# Designing a minibinder against a peptidase A2 domain

The target is a peptidase A2 domain-containing protein from Leptolyngbyaceae, and the sequence used here may be one domain of it.

Target sequence: MSSKSIYRLQRYGTLFILRAVVMGETEDSRVLRLLVDTGSSFTVLSATILREIGCQADLSTRKISIMAAGGMIQAPTLQVPSFHCLGQQVENFRAIALDLPFNPLVNGLLGVDFLDRCGAVIDIKKSEIRVQPE

The starting binder is a helical protein of 81 residues: NFLDRILSQKEFEKVVKIFLKILEILKKLYKNGKISRSELMRIVNELLRIFVEITKKGDYDQETVQELESAFFDMLEFINQ

A model of the two together, with the target as the first chain:
């Protein structure tokens, strides 16, 4: 059995936050603080930060339907050149580009799409996430 | 080319120490106005790419890997303050 990597999550009350890096079209990189969110099927990254690194929607931008509190909405997806999270680097990573309205310390959501990719096991008691090495 | 072979754990530990020193030197050069933000960002991104390539080829102690990874993240946050 492959050894697993254990990452400590930052805990703010009931929220679990970790850091990820996105590299954009301008070769500029940003650290994003992401809420670990098993209730989100998709990873969501700040549209403002993506725009600042040269990744923004245009007329050809793909949109997907997602379930939000008020019903189904259309949300843009963008491809970022590189996304590094939980010890994995994913090239041409596709994510929903939306700004989260509430918390300035959080720049997005790490969704089940990524958590499933890395075989994540969340230990709420220890505030840890265990992933398989790539 | 040393990137074409798998490093031993001891060789990897030496590379990690070198990368940490380079990051500290780069931080000083930037603070002293000797390199620009864009030059610093370009160099840090290149070092990160090299680090990722090394860790893809070998299986290293995860505490050591995460030490350097965290230093890269700290540097990137510093650049974008």
């Amino acid at each position: 059995m492959s050894s697993k990597s254990i990452y400590r999550l930052q805990r703010y009350g009931t929220l679990f936050i970790l850091r990820a890096v996105v590299m954009g079209e301008t070769e500029d990189s940003r650290v994003l603080r992401l809420l670990v969110d098993t209730g989100s099927s998709f990873t969501v990254l700040s549209a403002t930060i993506l725009r600042e690194i040269g990744c923004q929607a245009d007329l050809s931008t793909r949109k997907i339907s997602i379930m939000a509190a008020g019903g189904m909405i259309q949300a843009p997806t963008l491809q970022v050149p590189s996304f590094h999270c939980l010890g994995q680097q994913v090239e041409n990573f596709r994510a929903i580009a939306l700004d989260l309205p509430f918390n300035p310390l959080v720049n997005g959501l790490l969704g089940v799409d990524f958590l499933d990719r890395c075989g994540a096991v969340i230990d709420i008691k220890k505030s840890e996430i265990r992933v398989q090495p790539e | 080319n040393f990137l074409d072979r798998i490093l031993s754990q001891k060789e990897f530990e030496k590379v990690v120490k070198i990368f940490l020193k380079i990051l500290e030197i780069l931080k000083k050069l930037y603070k002293n106005g000797k390199i620009s933000r864009s030059e610093l960002m370009r160099i840090v991104n290149e070092l990160l790419r090299i680090f990722v390539e090394i860790t893809k080829k070998g299986d290293y102690d995860q505490e050591t890997v995460q030490e350097l990874e965290s230093a890269f993240f700290d540097m990137l946050e510093f650049i974008n303050q």

The site lies mostly on the target's strands. It combines nonpolar V21, M23 and V31 with basic R19, R30 and R33, acidic E27 and D28, and polar S29, H84 and Q89. It also includes the target's N-terminal stretch around S5, I6 and Y7. The binder meets this surface with helices 2 and 3. The structures and binding effects below may be plausible, but all are computed, not measured. Each variant is compared with the parent sequence, meaning the best design so far.

1. The I18T variant is predicted to bind the target worse than the parent sequence. Binder position 18, in helix 1, makes no lasting target contact with either side chain, so the contacts do not explain the loss. The smaller, more polar threonine may support the binder's own fold less well.

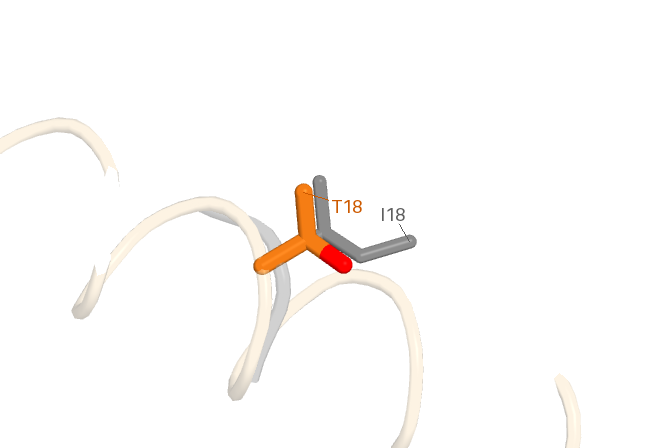
Binder replacement I18T, with the old side chain gray and the new one orange; target residues, blue in other close-ups, are too distant to appear. These views use one predicted model apiece and draw its polar contacts as dashes; the text goes by what most predictions agree on, which may be fewer bonds.

2. Per the model, R37F, V52L, F73Y and E77W together sharply lower affinity. In the parent sequence, binder R37 forms a salt bridge with target D28, and binder E77 pairs with target R19 and R33. Binder V52 rests against target Q89, and binder F73 against target R19, V21 and H84. The variant cannot be placed reliably on the target, so its contacts are unknown. Trading charge pairs for bulky rings is a plausible cause, but no single replacement can be blamed.

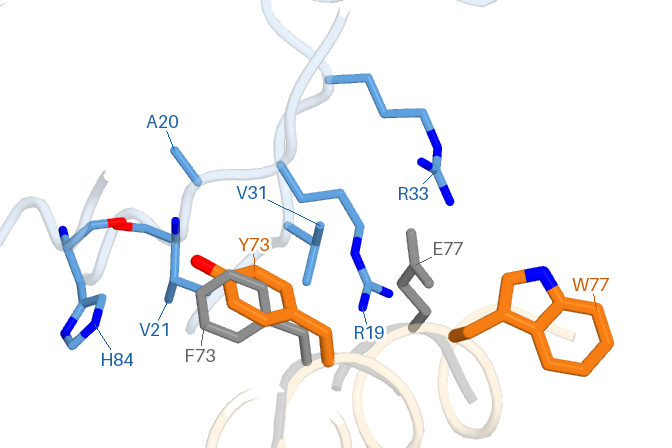
Binder F73Y and E77W, overlaid on the parent's pose, with target R19, V21, R33 and H84.

3. The R37Q variant is expected to lose affinity. Neutral glutamine in helix 2 gives up the salt bridge to target D28. Nearby, binder M41 loses its hold on target D28 and S29, although binder L48 gains contact with target M23. The charge pair may help seat this part of the helix.

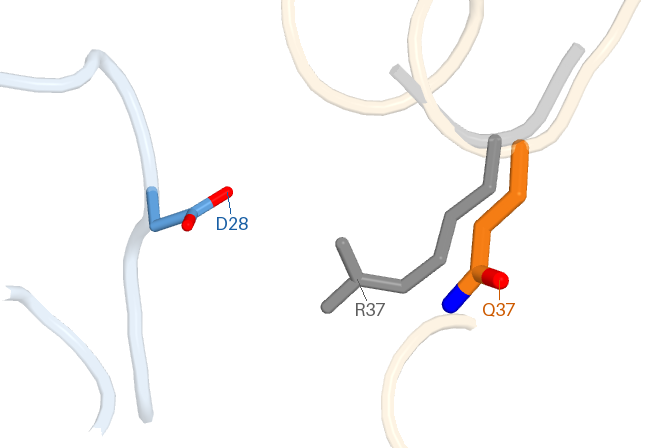
Binder R37Q with target D28.

4. The variant with R37W, M41R, S70P and F73L shows greatly reduced binding in the model. The binder shifts, and its R41 takes over the salt bridge to target D28 while its W37 finds no stable partner. In helix 3, P70 loses serine's hydrogen bond to target R19, and binder L73 keeps contact with that arginine but not with target V21 or H84. Proline also tends to disrupt helices, though these effects cannot be separated here.

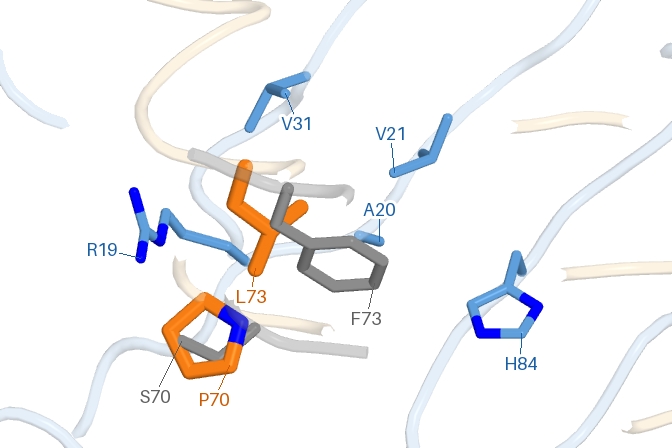
Binder F73L and S70P with target R19, A20, V21, V31 and H84.

5. Variant R37D is modelled as a weaker binder. As with glutamine, the salt bridge to target D28 disappears, along with binder M41's contacts to target D28 and S29. Aspartate could repel the target's acid, but the neutral replacement also fares worse, so the missing arginine is the likelier common cause.

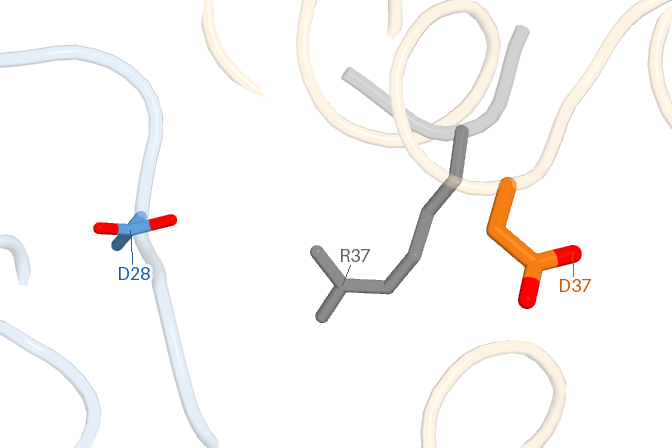
Binder R37D with target D28.

6. The S70I replacement is predicted to underperform the parent sequence. The serine in helix 3 hydrogen-bonds to target R19, whereas isoleucine only grazes it. A hydrocarbon side chain cannot accept a hydrogen bond from arginine, which probably accounts for the loss.

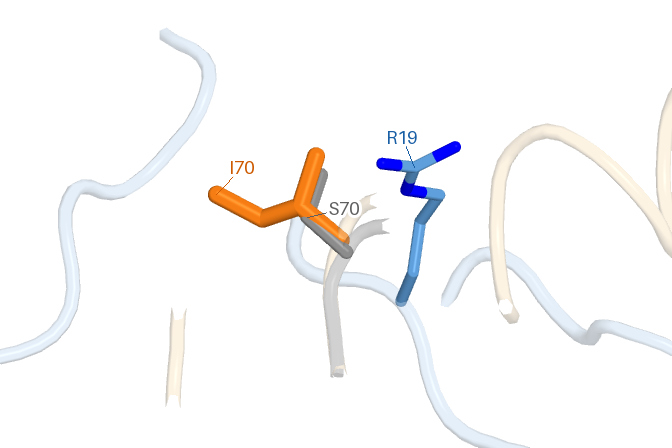
Binder S70I with target R19.

7. The variant carrying K56A, L76E and E77L binds far worse, according to the prediction. Binder K56, in helix 2, has no consistent target contact to lose. Binder L76, however, covers target V21, S29 and V31, and binder E77 pairs with target R19 and R33. No dependable bound arrangement emerges for the variant. The replacements would put charge against valines and a nonpolar group against arginines, a likely mismatch in each place.

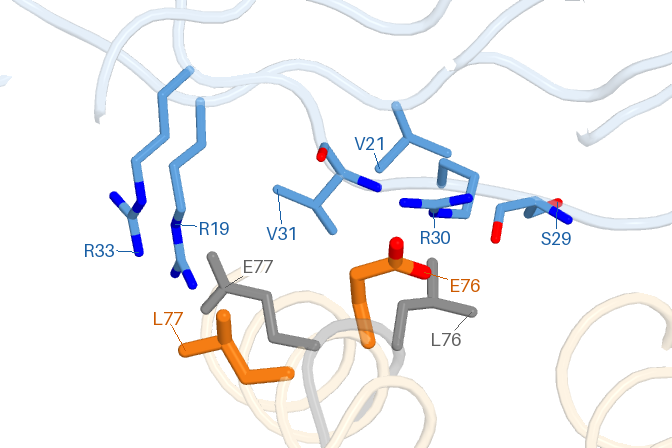
Binder L76E and E77L, overlaid on the parent's pose, with target R19, V21, V31 and R33.

8. Per the model, M41Y, N45Q, R49L and V52L, all in helix 2, lower affinity. Every new side chain finds a partner: binder Y41 hydrogen-bonds to the backbone of target S29, and binder Q45 keeps asparagine's bonds to target E27 and S29. Binder L49 meets target E27, and binder L52 reaches target M23 and H84 as well as Q89. However, binder R37 loses its salt bridge, and binder L76 leaves target V21 and S29. The new contacts apparently do not make up for those displaced.

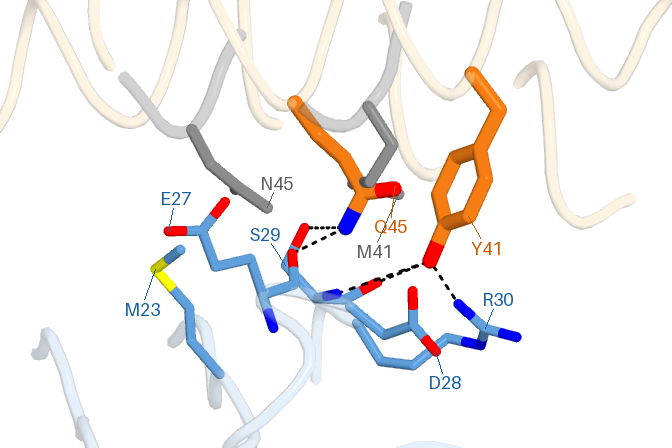
Binder N45Q and M41Y with target M23, E27, D28, S29 and R30.

9. The E77Y variant is expected to lose a great deal of affinity. Tyrosine still lies against target V31 and hydrogen-bonds to target R33, but the salt bridges to target R19 and R33 are gone. Binder S70 also loses its bond to target R19, and binder L76 its contact with target S29. This lone replacement suggests that negative charge matters greatly at binder position 77.

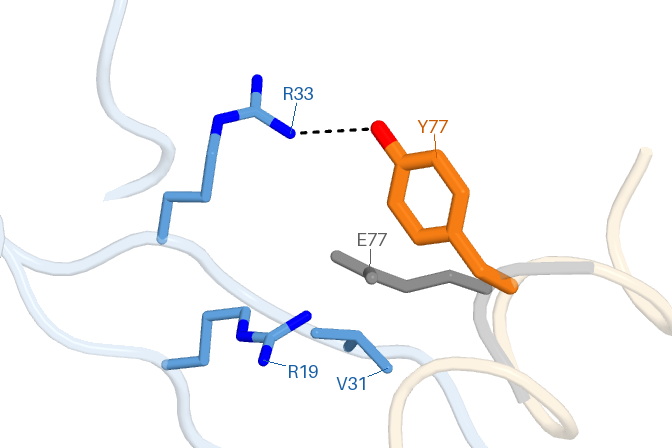
Binder E77Y with target R19, V31 and R33.

10. The variant with I22R, Q66N and E67K shows improved predicted binding and becomes the parent sequence. Binder Q66, in helix 3, hydrogen-bonds to the backbone of target I6 and leans on target Y7, while the shorter asparagine scarcely reaches them. Binder Q62 gains contact with target I6, and binder V52 loses target Q89. Binder positions 22 (helix 1) and 67 (helix 3) have no persistent target contact before or after. The contacts do not explain the gain.

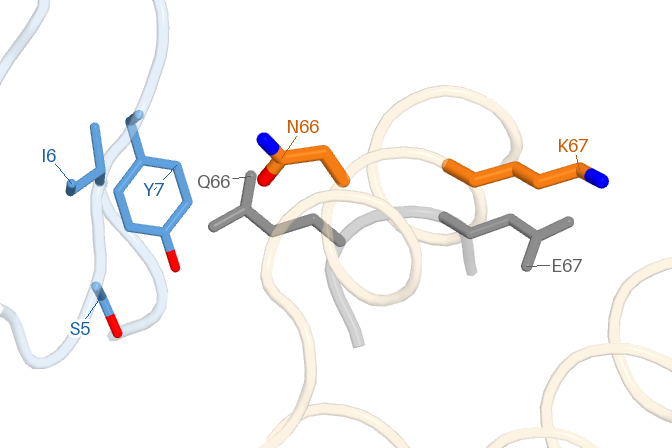
Binder Q66N and E67K with target S5, I6 and Y7.

11. The variant combining R22I, E24K, N66Q and K67E is modelled as a poorer binder, so the parent sequence stays. It amounts to the starting design plus E24K in helix 1. Binder Q66 regains target I6 and Y7, and binder V52 regains target Q89, while the other replaced positions remain uninvolved in the interface. The decline fits a reversal of the previous gain, though E24K may contribute.

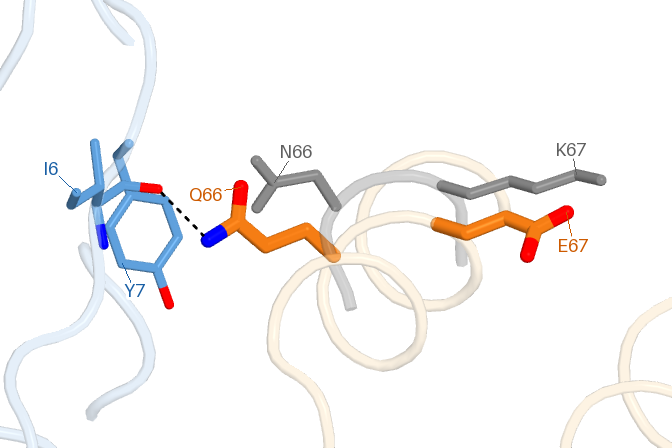
Binder N66Q and K67E with target I6 and Y7.

12. The L76I replacement is predicted to outperform the parent sequence and is carried forward. Isoleucine keeps leucine's contacts with target V21, S29 and V31 and adds target R30, to which binder N80 now hydrogen-bonds. Branching closer to the backbone may fit this patch better. The gain comes even though binder M41 loses target D28 and binder R37 approaches the like charge of target R30.

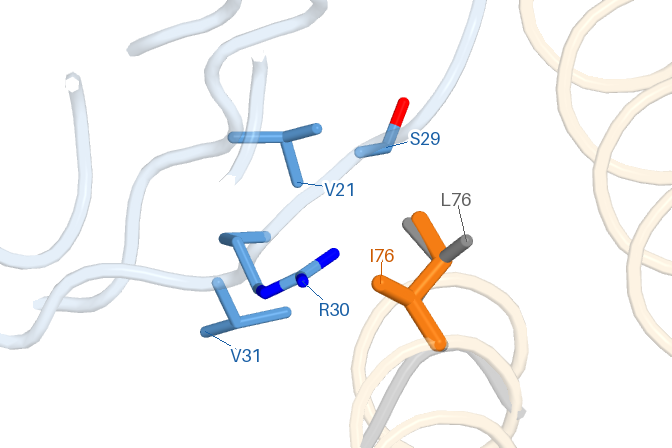
Binder L76I with target V21, S29, R30 and V31.

13. The D59S variant is predicted to bind about as well as the parent sequence and is not kept. Aspartate, in the binder loop before helix 3, rests against target S2, which serine only brushes. This contact near the target's terminus seems to contribute little.

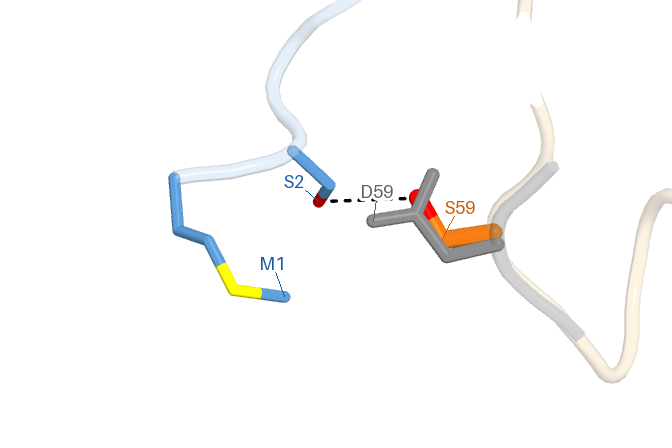
Binder D59S with target M1 and S2.

14. Per the model, L20R, I43K, V52A and N66Q boost affinity, giving a new parent sequence. Binder A52 sits against target Q89, which valine only skims in the preceding parent. Binder Q66 recovers its bond to the backbone of target I6 and its contact with target Y7. Binder F73 adds target A20, while binder Q62 loses target I6. Binder positions 20 (helix 1) and 43 (helix 2) engage the target neither before nor after. N66Q also appears in a variant that fares worse, so it cannot be credited alone.

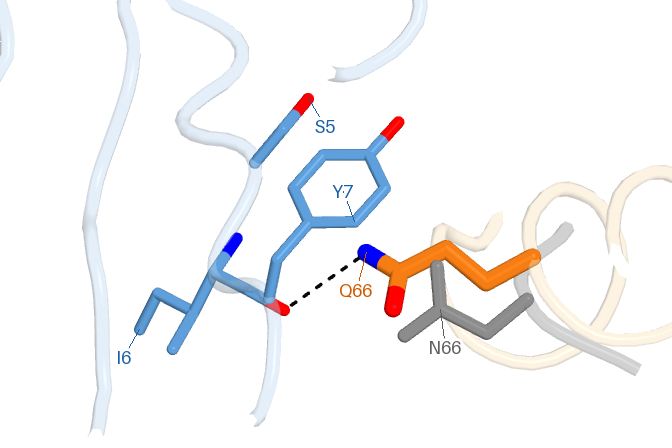
Binder N66Q with target S5, I6 and Y7.

15. The R49F variant is expected to keep roughly the affinity of the parent sequence, which stays unchanged. Arginine in helix 2 lightly touches target M23 and Q89, and phenylalanine is similarly marginal against target Q89 and E91. Neither seems engaged enough for its chemistry to matter.

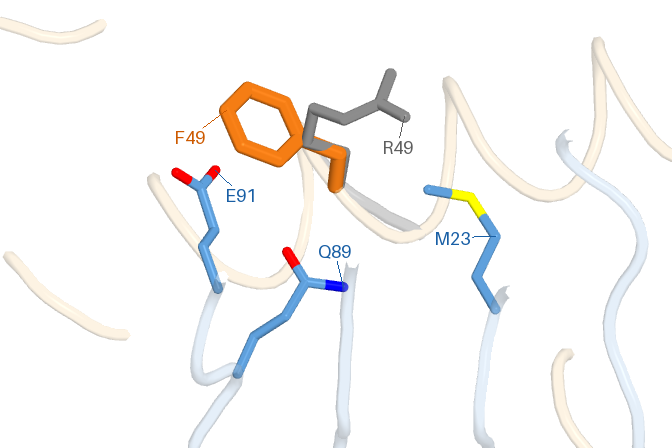
Binder R49F with target M23, Q89 and E91.

16. The variant with R42Y, R49Y, D59K and E77T shows much weaker predicted binding and is set aside. Binder R42 and R49, in helix 2, make only glancing contacts in the parent sequence, while binder D59 hydrogen-bonds to target S3. The variant's placement is too uncertain to assign new contacts. Losing binder E77's salt bridges is a likely cause, given E77Y, but the other replacements may share responsibility.

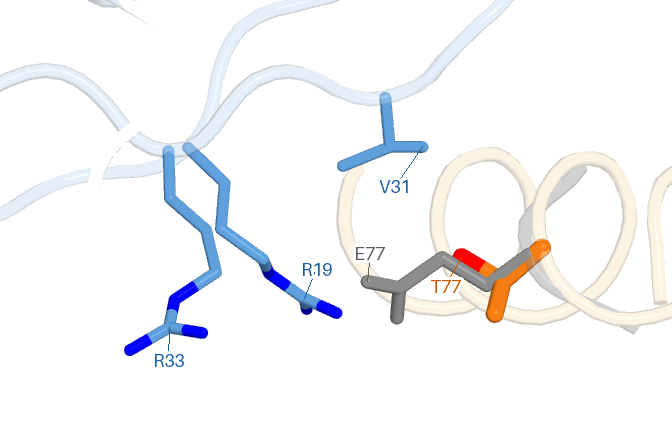
Binder E77T with target R19, V31 and R33.

The best design overall is variant 14, predicted to bind far better than the start. It carries L20R, I22R, I43K, V52A, E67K and L76I, with binder position 66 back to glutamine.

Final sequence: NFLDRILSQKEFEKVVKIFRKRLEILKKLYKNGKISRSELMRKVNELLRIFAEITKKGDYDQETVQKLESAFFDMIEFINQ

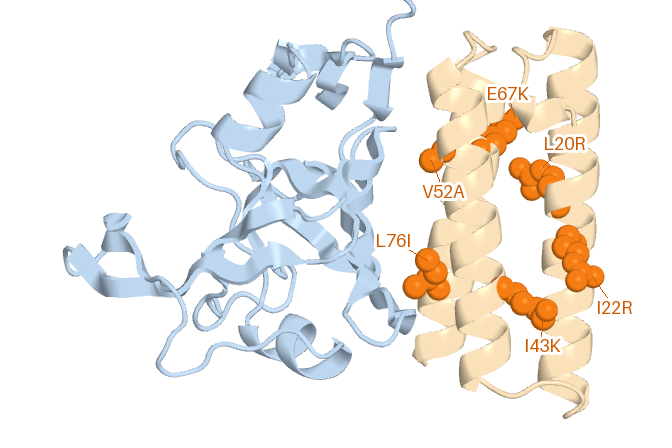
The final complex, with the target pale blue, the binder pale orange and side chains that differ from the start as orange spheres.

The predictions favor a binder whose helix 3 offers acidic and polar groups to the target's arginines. Binder E77 pairs with target R19 and R33, while binder D74 and S70 also engage target R19. Beside them, the patch around target V21 and V31 suits nonpolar side chains: phenylalanine at binder position 73, and isoleucine over leucine at 76. On helix 2, arginine is favored at 37, opposite target D28. Binder N45, Q62, Q66, E69 and N80 add hydrogen bonds whose individual worth is untested, and binder positions 49 and 59 tolerate the single replacements tried.

The predictions argue against removing the charge at binder position 37 or 77, or the hydrogen bond at 70. Charge at 76 and proline in helix 3 also look unfavorable, though each appears only alongside other replacements. Even away from the interface, caution is warranted: the model prefers nonpolar isoleucine to threonine at binder position 18.